Notes on a computed minibinder for a DUF2946 domain-containing protein

The target is a DUF2946 domain-containing protein from unclassified Betaproteobacteria; the sequence shown may be one domain of it.

Target sequence: MVSNKSPVKWPNVPDVYNWLVLDERGNWLIKKEKIFHKGLIDFINAQYTVDDKGRWFFQNGPQRVFVTLEYTPYVLTLASHDSVIYFKTQTNENVETIDKLWIDNKGRLLVSWESNIGLVCDRDLPLLADKLSHNNKSIDQMDPNELASIRHQIPSGGETSLTLMMNRKTYNIFFIDEVEVSKLFSFNLKPNPPDGDPDC

Starting minibinder, the first working design: SLADLVEALLEGYGVDVSEFDDDEDDDESLEELQEQMIDAFLELMEEQQQGRVAEEQKERAARIVQRYKRAREAEEAQ

The two are predicted to dock like this:
């Protein structure tokens, strides 16, 4: 039993594992159900961070609530302000400067900035379709055979022939195998409790 | 469940739900009680951000958790 008579010290409570999930659309899930409470979402988003072992969690006083990631620690949506389009994280932070764009083996778009990586939500990809080009040819004008060949035989980390035009700047798109993302960006998909400890 | 997470969060802020034998049955649904638990947690956190002693908020949160647990046990017994 944790004593509540230590107002200067936090109680000794276990960290929580395997309850909270960030899905590929940026939703917070508890035991497979979406969290809809805005205040709780805002709290989670405000306290969301990573430790020196690449484990993502939100901080609750002395307690860490670790996150199981379906893919990346950030999920991005497309937003606009004053005719400028930009990526915004599920934690409502703007991607200020894009480092690289990536496409994975399943055709998903990723954005890296600084040391971070984020998956572009699948519902936002169509909004970018008219900005994608293959060898300076709009992807809208390509036949299916050209589209199918884009990712063939490109090693992970290699540059593809795809580009994205956004805000009058052209970005090259690199290939990455999904299984290499967590290693390249130093994060743990599923933190586990120490041996012998319960999930919570 | 979300209620289980919120209880764990309350315990992380030092709420001891075992201390209170407070409430009898009430007619609020599990969903309403869960909402109250979330709101109590967020109020407690806001009070602590402002540097205030939140013992009354801790007691209120603990009572809400107990009401939720009794309501859940009653539904499971049916």
């Amino acid at each position: 039993m944790v004593s509540n008579k230590s107002p200067v010290k936090w109680p000794n409570v276990p960290d929580v594992y395997n309850w909270l999930v960030l899905d590929e659309r940026g939703n917070w899930l508890i035991k497979k159900e979406k969290i809809f409470h805005k205040g709780l979402i805002d709290f989670i988003n405000a306290q969301y961070t990573v430790d020196d072992k690449g484990r993502w969690f939100f901080q609750n006083g002395p307690q860490r609530v670790f996150v199981t990631l379906e893919y990346t620690p950030y999920v991005l949506t497309l937003a606009s302000h004053d005719s400028v389009i930009y990526f915004k994280t599920q934690t409502n932070e703007n991607v200020e400067t894009i480092d690289k764009l990536w496409i994975d083996n399943k055709g998903r778009l990723l954005v890296s900035w600084e040391s971070n990586i984020g998956l572009v939500c699948d519902r936002d990809l169509p909004l970018l379709a008219d900005k994608l080009s293959h060898n300076n040819k709009s992807i809208d004008q390509m036949d299916p055979n050209e589209l199918a060949s884009i990712r063939h035989q490109i090693p992970s980390g290699g540059e593809t022939s795809l580009t994205l035009m956004m805000n009058r700047k052209t970005y090259n798109i690199f290939f990455i195998d999904e299984v290499e993302v967590s290693k390249l960006f130093s994060f743990n998909l599923k933190p586990n409790p120490p041996d012998g400890d319960p999930d919570c | 469940s979300l209620a289980d997470l919120v209880e764990a969060l309350l315990e992380g802020y030092g709420v001891d739900v075992s201390e209170f034998d407070d409430d009898e049955d009430d007619d609020e649904s599990l969903e309403e009680l869960q909402e109250q638990m979330i709101d109590a947690f967020l109020e407690l956190m806001e009070e602590q951000q402002q540097g205030r002693v939140a013992e009354e908020q801790k007691e209120r949160a603990a009572r809400i958790v107990q009401r939720y647990k009794r309501a859940r046990e009653a539904e499971e017994a049916q």

Nothing here was tested at the bench: the structures and every effect on binding are model predictions.

1. The first mutant carries E11M and E35R, and it is disfavored by the calculation. Glu11, on the binder's first helix, only sits near the target's Pro11 and Val13, whereas Met11 packs against Val13. Glu35, on the second helix, hydrogen-bonds to the target's His37, and Arg35 merely stays close to it. A likely reason is that a positive side chain suits this histidine less well than a negative one, but the two mutations are not separated. The starting sequence remains the working design.

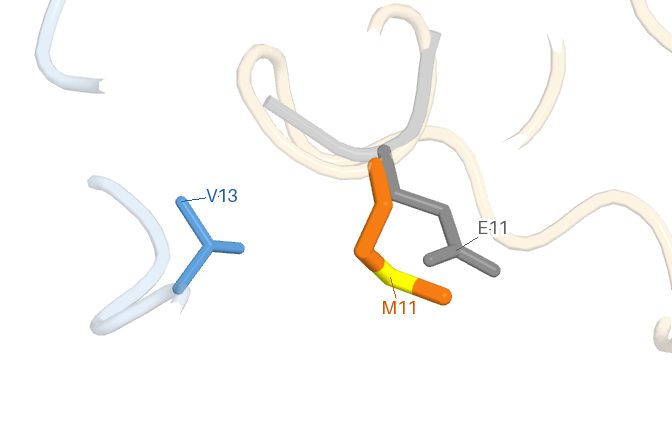
E11M in close-up, with the old side chain in gray, the new one in orange and the target's Val13 in blue. Dashes in these pictures mark polar contacts in a single prediction; the text counts only contacts that most of the models share.

2. G12F plus Y13L, neighbors near the end of helix 1, underperforms by a wide margin in silico. Gly12 lies close to several target residues, among them Trp10, Val13 and Gln63, without really pressing on any. Tyr13 packs on the target's Trp10, Asn60 and Gly61. The model finds no reliable placement for the mutant, so there are no new contacts to compare. Phenylalanine is probably too bulky for position 12, though losing the tyrosine could matter as well. Neither mutation is kept.

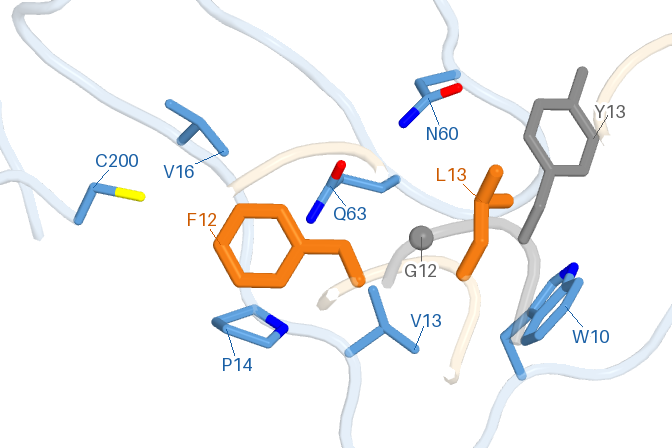
G12F and Y13L in close-up, with Trp10, Val13, Asn60 and Gln63 among the target residues drawn.

3. With L9Y alone, the mutant is strongly disfavored by the calculation. Leu9 sits mid-helix 1, packing on the target's Phe58 and Asn60 while its backbone hydrogen-bonds to Asn60. Tyr9 instead packs on Pro11, Val13, Asn60, Pro62 and Gln63, and the whole binder shifts. Leu5 loses Ile30 and Tyr13 loses Trp10, while Ile38 gains Leu40. The larger, more polar ring seems not to fit where leucine did, and the contacts it picks up don't make up for that. Leucine stays.

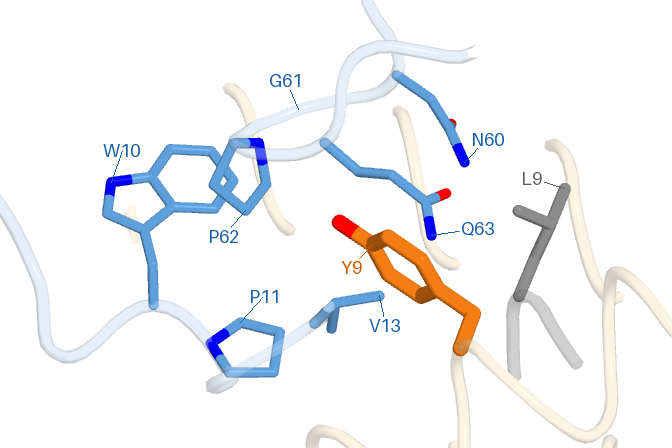
L9Y in close-up, with the old binder laid onto the new pose and target residues including Trp10, Val13, Asn60 and Gln63.

4. L9F also underperforms in silico, again by a lot. This ring has no hydroxyl, yet Phe9 only comes near the target's Asn60 and Gln63. Leucine's packing on Phe58 and its backbone hydrogen bond to Asn60 are both gone. Since both aromatic replacements do badly, the bulk of a ring is a more plausible problem than tyrosine's polarity. The working design is unchanged.

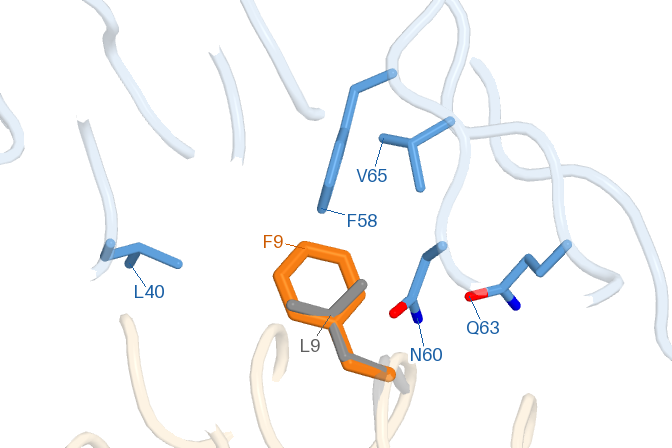
L9F in close-up, with the target's Leu40, Phe58, Asn60, Gln63 and Val65.

5. The next mutant pairs L9Y with I38V, and the calculation disfavors it heavily. Ile38, on helix 2, packs on the target's His37, and valine would offer a slightly smaller greasy surface there. The predicted pose is too uncertain to say what either new side chain touches. L9Y already fails badly by itself, so this result says little about I38V. Both positions keep their original residues.

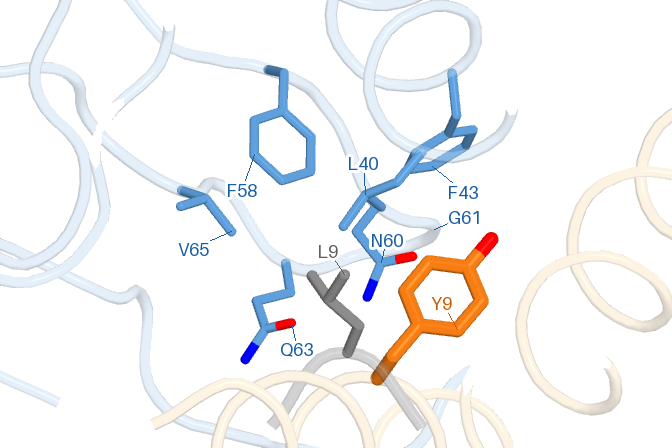
L9Y in close-up, with the mutant laid onto the earlier pose and the target's Phe58, Asn60 and Gln63 among the residues drawn.

6. G12K together with S18W is another mutant that falls far behind the working design in silico. Gly12 is the small residue lying close to the target near the end of helix 1; Ser18 is in the loop that follows and has no steady contact with the target. No dependable pose comes out for the pair. A long, charged lysine may be hard to accommodate where glycine sat, but this mutant can't show which mutation does the damage. Neither is carried forward.

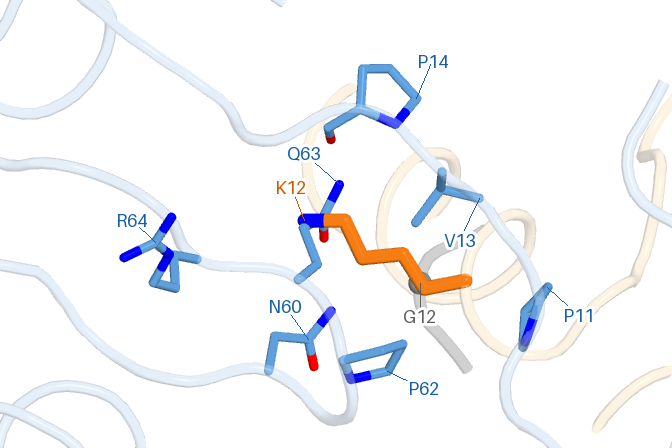
G12K in close-up, with the mutant laid onto the earlier pose and the target's Val13, Asn60 and Gln63 among the residues drawn.

7. Tested on its own, S18W is disfavored by the calculation, though less severely than the pair in the previous mutant. Ser18 has no steady target contact, and neither does Trp18, so the contacts don't explain the drop. The comparison does suggest that G12K adds harm of its own. Ser18 stays in the working design.

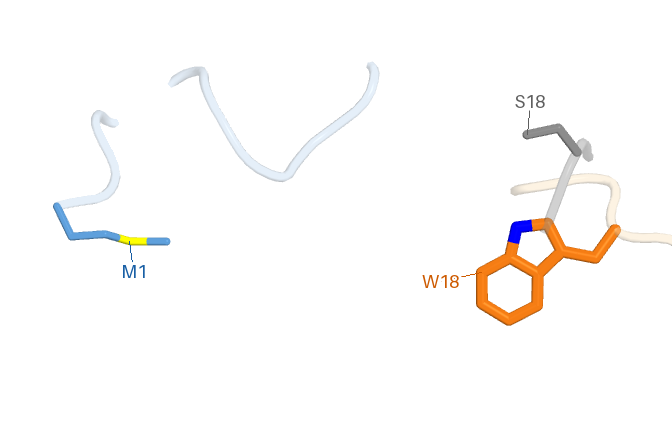
S18W in close-up, with the target's Met1.

8. L9I is a conservative swap on paper, and it underperforms badly in silico. Isoleucine has the same atoms as leucine and is just as greasy, but it branches closer to the backbone. The model gives no trustworthy pose, so the fate of leucine's contacts with Phe58 and Asn60 can't be read. The result hints that the shape of the side chain matters here, as well as its size and greasiness. Leu9 is retained.

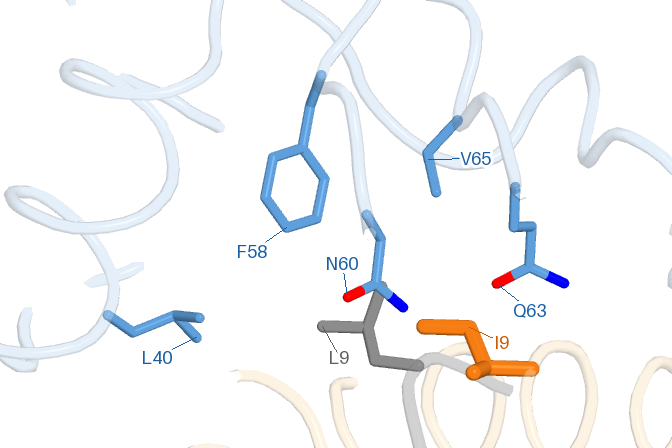
L9I in close-up, with the target's Leu40, Phe58, Asn60, Gln63 and Val65.

9. L5F and Y13H, both on helix 1, give a mutant that is favored by the calculation. Leu5 packs on the target's Trp19 and Ile30; Phe5 keeps both and adds Phe58 and Val65. Tyr13 packs on Trp10, Asn60 and Gly61. His13 still packs on Trp10 and Asn60, and also hydrogen-bonds to Asn60 and to the backbone of Gly61. On helix 2, Ile38 and Phe41 both gain packing on Leu40. A larger aromatic surface at position 5 probably helps in this greasy patch, but the histidine may share the credit. Both mutations enter the working design.

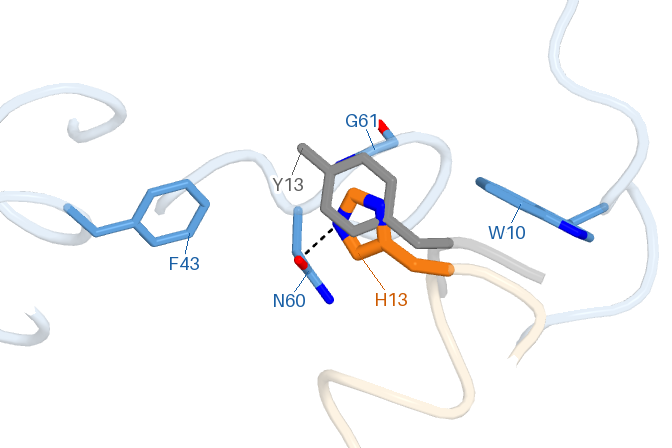
Y13H in close-up, with the target's Trp10, Phe43, Asn60 and Gly61.

10. H13Y, which restores the original tyrosine, is combined with F41I, and the mutant is strongly disfavored by the calculation. Tyr13 keeps a hydrogen bond to the target's Asn60 but no longer packs on Trp10 or bonds to Gly61. On helix 2, Phe41 packs on Leu40, Phe43 and Asn60, while Ile41 has no steady contact at all. The binder shifts, and Leu9 loses both Phe58 and its backbone hydrogen bond to Asn60. Isoleucine may be too small to replace the ring's broad contact, though the two mutations can't be told apart. His13 and Phe41 stay.

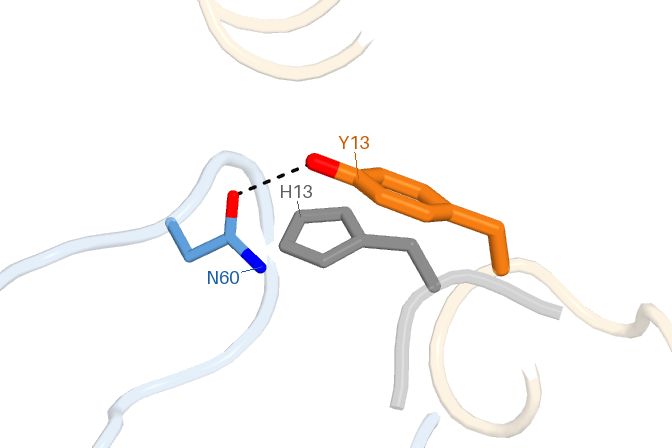
H13Y in close-up, with the old binder laid onto the new pose and the target's Asn60.

11. With F5Q and E11R, the mutant underperforms in silico by a large margin. Phe5 is packed among the target's Trp19, Ile30, Phe58 and Val65, whereas Glu11 only comes near Val13. The model offers no firm pose for the replacements. Putting a polar glutamine among mostly greasy neighbors is a likely cause, but E11R could contribute. Phe5 and Glu11 are kept.

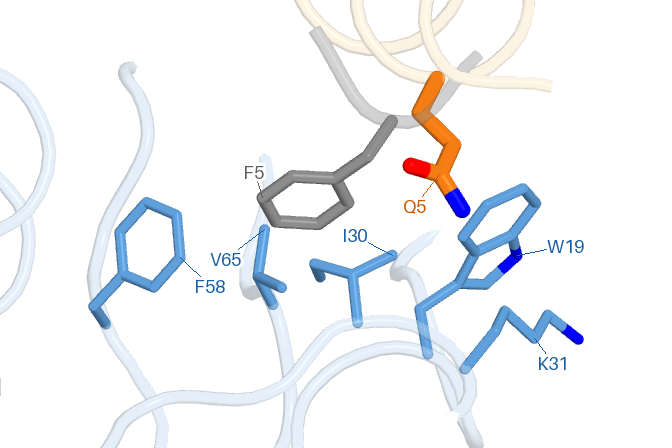
F5Q in close-up, with the mutant laid onto the earlier pose and the target's Trp19, Ile30, Lys31, Phe58 and Val65.

12. G12A, a single mutation, outperforms the working design in silico. Gly12 lies near the target's Val13, Asn60, Pro62 and Gln63 without packing firmly on them; Ala12 packs on Val13 and Gln63. There are losses elsewhere: His13 gives up its hydrogen bond to the backbone of Gly61, Glu35 its bond to His37, and Phe41 its packing on Leu40. The gain may come from alanine's small greasy surface, which adds contact without the bulk of phenylalanine or lysine. Ala12 joins the working design.

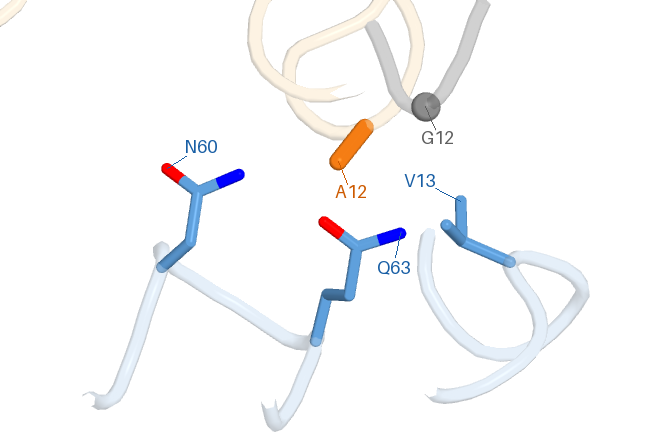
G12A in close-up, with the target's Val13, Asn60 and Gln63.

13. A8E comes out level with the working design in the calculation, neither favored nor disfavored. Ala8, on helix 1, sits close to the target's Gln63 without really packing. Glu8 packs on Val16 and hydrogen-bonds to Gln63. Those added contacts bring no predicted benefit, perhaps because placing a charged side chain at the interface has its own cost. Ala8 is retained.

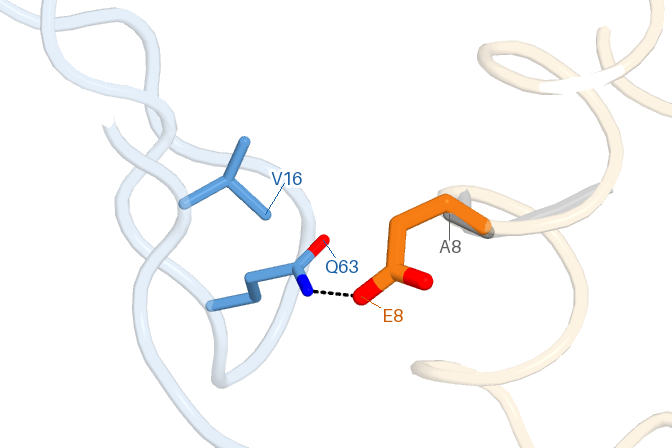
A8E in close-up, with the target's Val16 and Gln63.

14. The mutant with D26G and M45Q is favored by the calculation. Asp26 is in the loop between the helices and touches nothing on the target, and the same is true of Gly26. Met45, on helix 2, packs on the target's Phe43, and Gln45 does too. His13 loses its packing on Asn60. The listed contacts therefore don't explain the improvement, and it can't be assigned to either mutation. Both are carried forward.

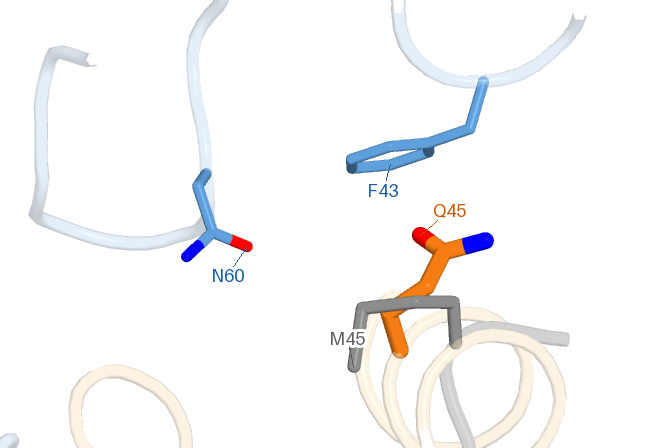
M45Q in close-up, with the target's Phe43 and Asn60.

15. E35Q, on helix 2, is heavily disfavored by the calculation. In the working design Glu35 is near the target's His37 but no longer bonded to it, and Gln35 sits about as close. Ala8's backbone gains a hydrogen bond to Gln63, while Leu2 loses Ile35 and Gln48 loses Trp10. Glutamine is nearly the same size as glutamate but uncharged, so the negative charge may be what matters, although the local contacts alone hardly account for so large a drop. Glu35 stays.

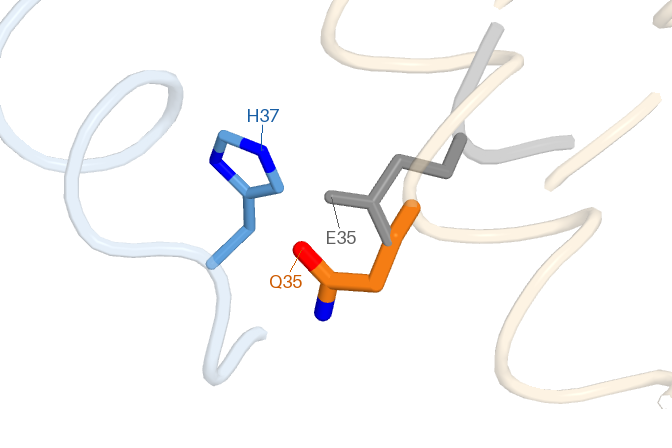
E35Q in close-up, with the target's His37.

16. L9F is tried again, now on the improved working design, and it still underperforms badly in silico. Leu9 again packs on Phe58 and Asn60 and makes its backbone hydrogen bond to Asn60. This time phenylalanine yields no reliable pose at all. The mutations accepted since the earlier attempt evidently don't make room for the ring. Leucine is kept once more.

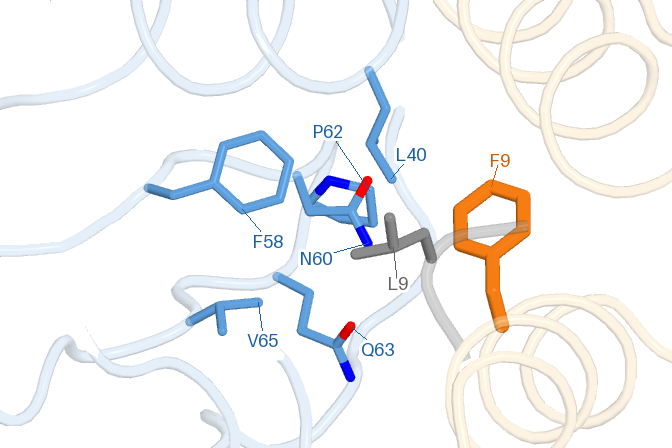
L9F in close-up, with target residues including Leu40, Phe58, Asn60, Gln63 and Val65.

17. L9V with I38L is strongly disfavored by the calculation. Valine is smaller than leucine, and Ile38 packs on the target's His37 and Leu40 in the working design. The model can't place the mutant with any confidence, so new contacts can't be read for either position. Valine may leave the space beside Phe58 underfilled, but I38L is untested alone. Neither mutation is adopted.

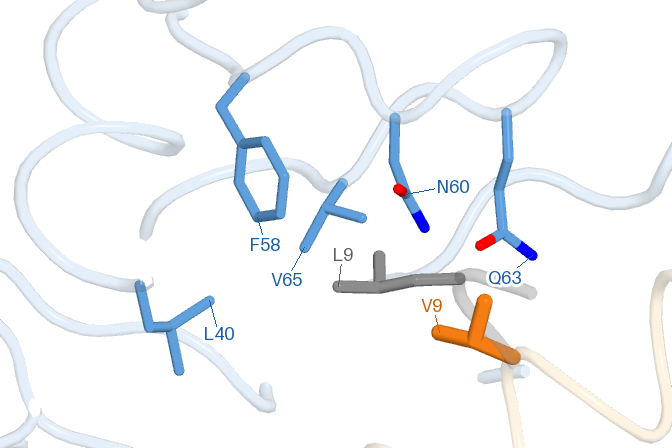
L9V in close-up, with the target's Leu40, Phe58, Asn60, Gln63 and Val65.

The overall best is therefore the mutant from paragraph 14, which carries L5F, G12A, Y13H, D26G and M45Q. It is predicted to be far better than the starting design, with a confidently modelled interface.

Final sequence: SLADFVEALLEAHGVDVSEFDDDEDGDESLEELQEQMIDAFLELQEEQQQGRVAEEQKERAARIVQRYKRAREAEEAQ

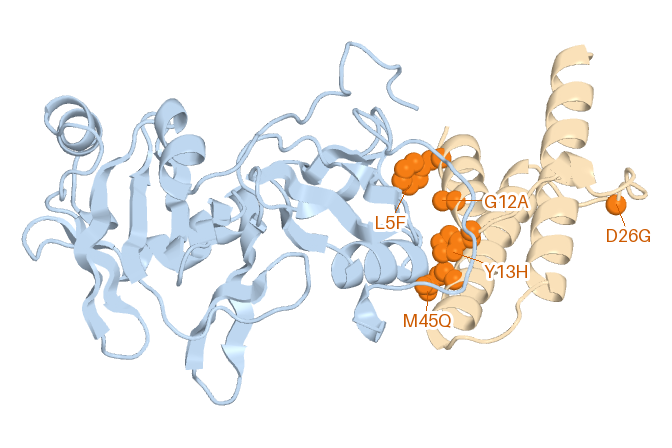
The whole final complex, with the target in pale blue, the binder in pale orange and the side chains that differ from the start as orange spheres.

What this target wants from a binder, as far as the predictions go, is a greasy helix 1 with a few well-placed polar groups. Position 9 is the strictest: leucine packs on Phe58 and Asn60, and every mutant with tyrosine, phenylalanine, isoleucine or valine there does far worse. Position 5 appears to favor a large aromatic beside Trp19, Ile30, Phe58 and Val65, and glutamine looks like a poor choice, though both were tested alongside other mutations. Position 12 favors alanine, while mutants with phenylalanine or lysine there fare badly. Histidine at 13 suits the area around Trp10 and Asn60, but its own share of the gain is unproven.

On helix 2, the predictions favor keeping glutamate at 35, near His37, since the uncharged glutamine fails alone and arginine is in a losing pair. Phe41, against Phe43 and Asn60, looks worth keeping, and Ile38 packs well on His37 and Leu40, although neither was tested alone. Glutamine is tolerated at 45 beside Phe43. Finally, extra contacts aren't enough in themselves: Glu8 adds some for no predicted gain, and a tryptophan at 18, away from the target, is best avoided.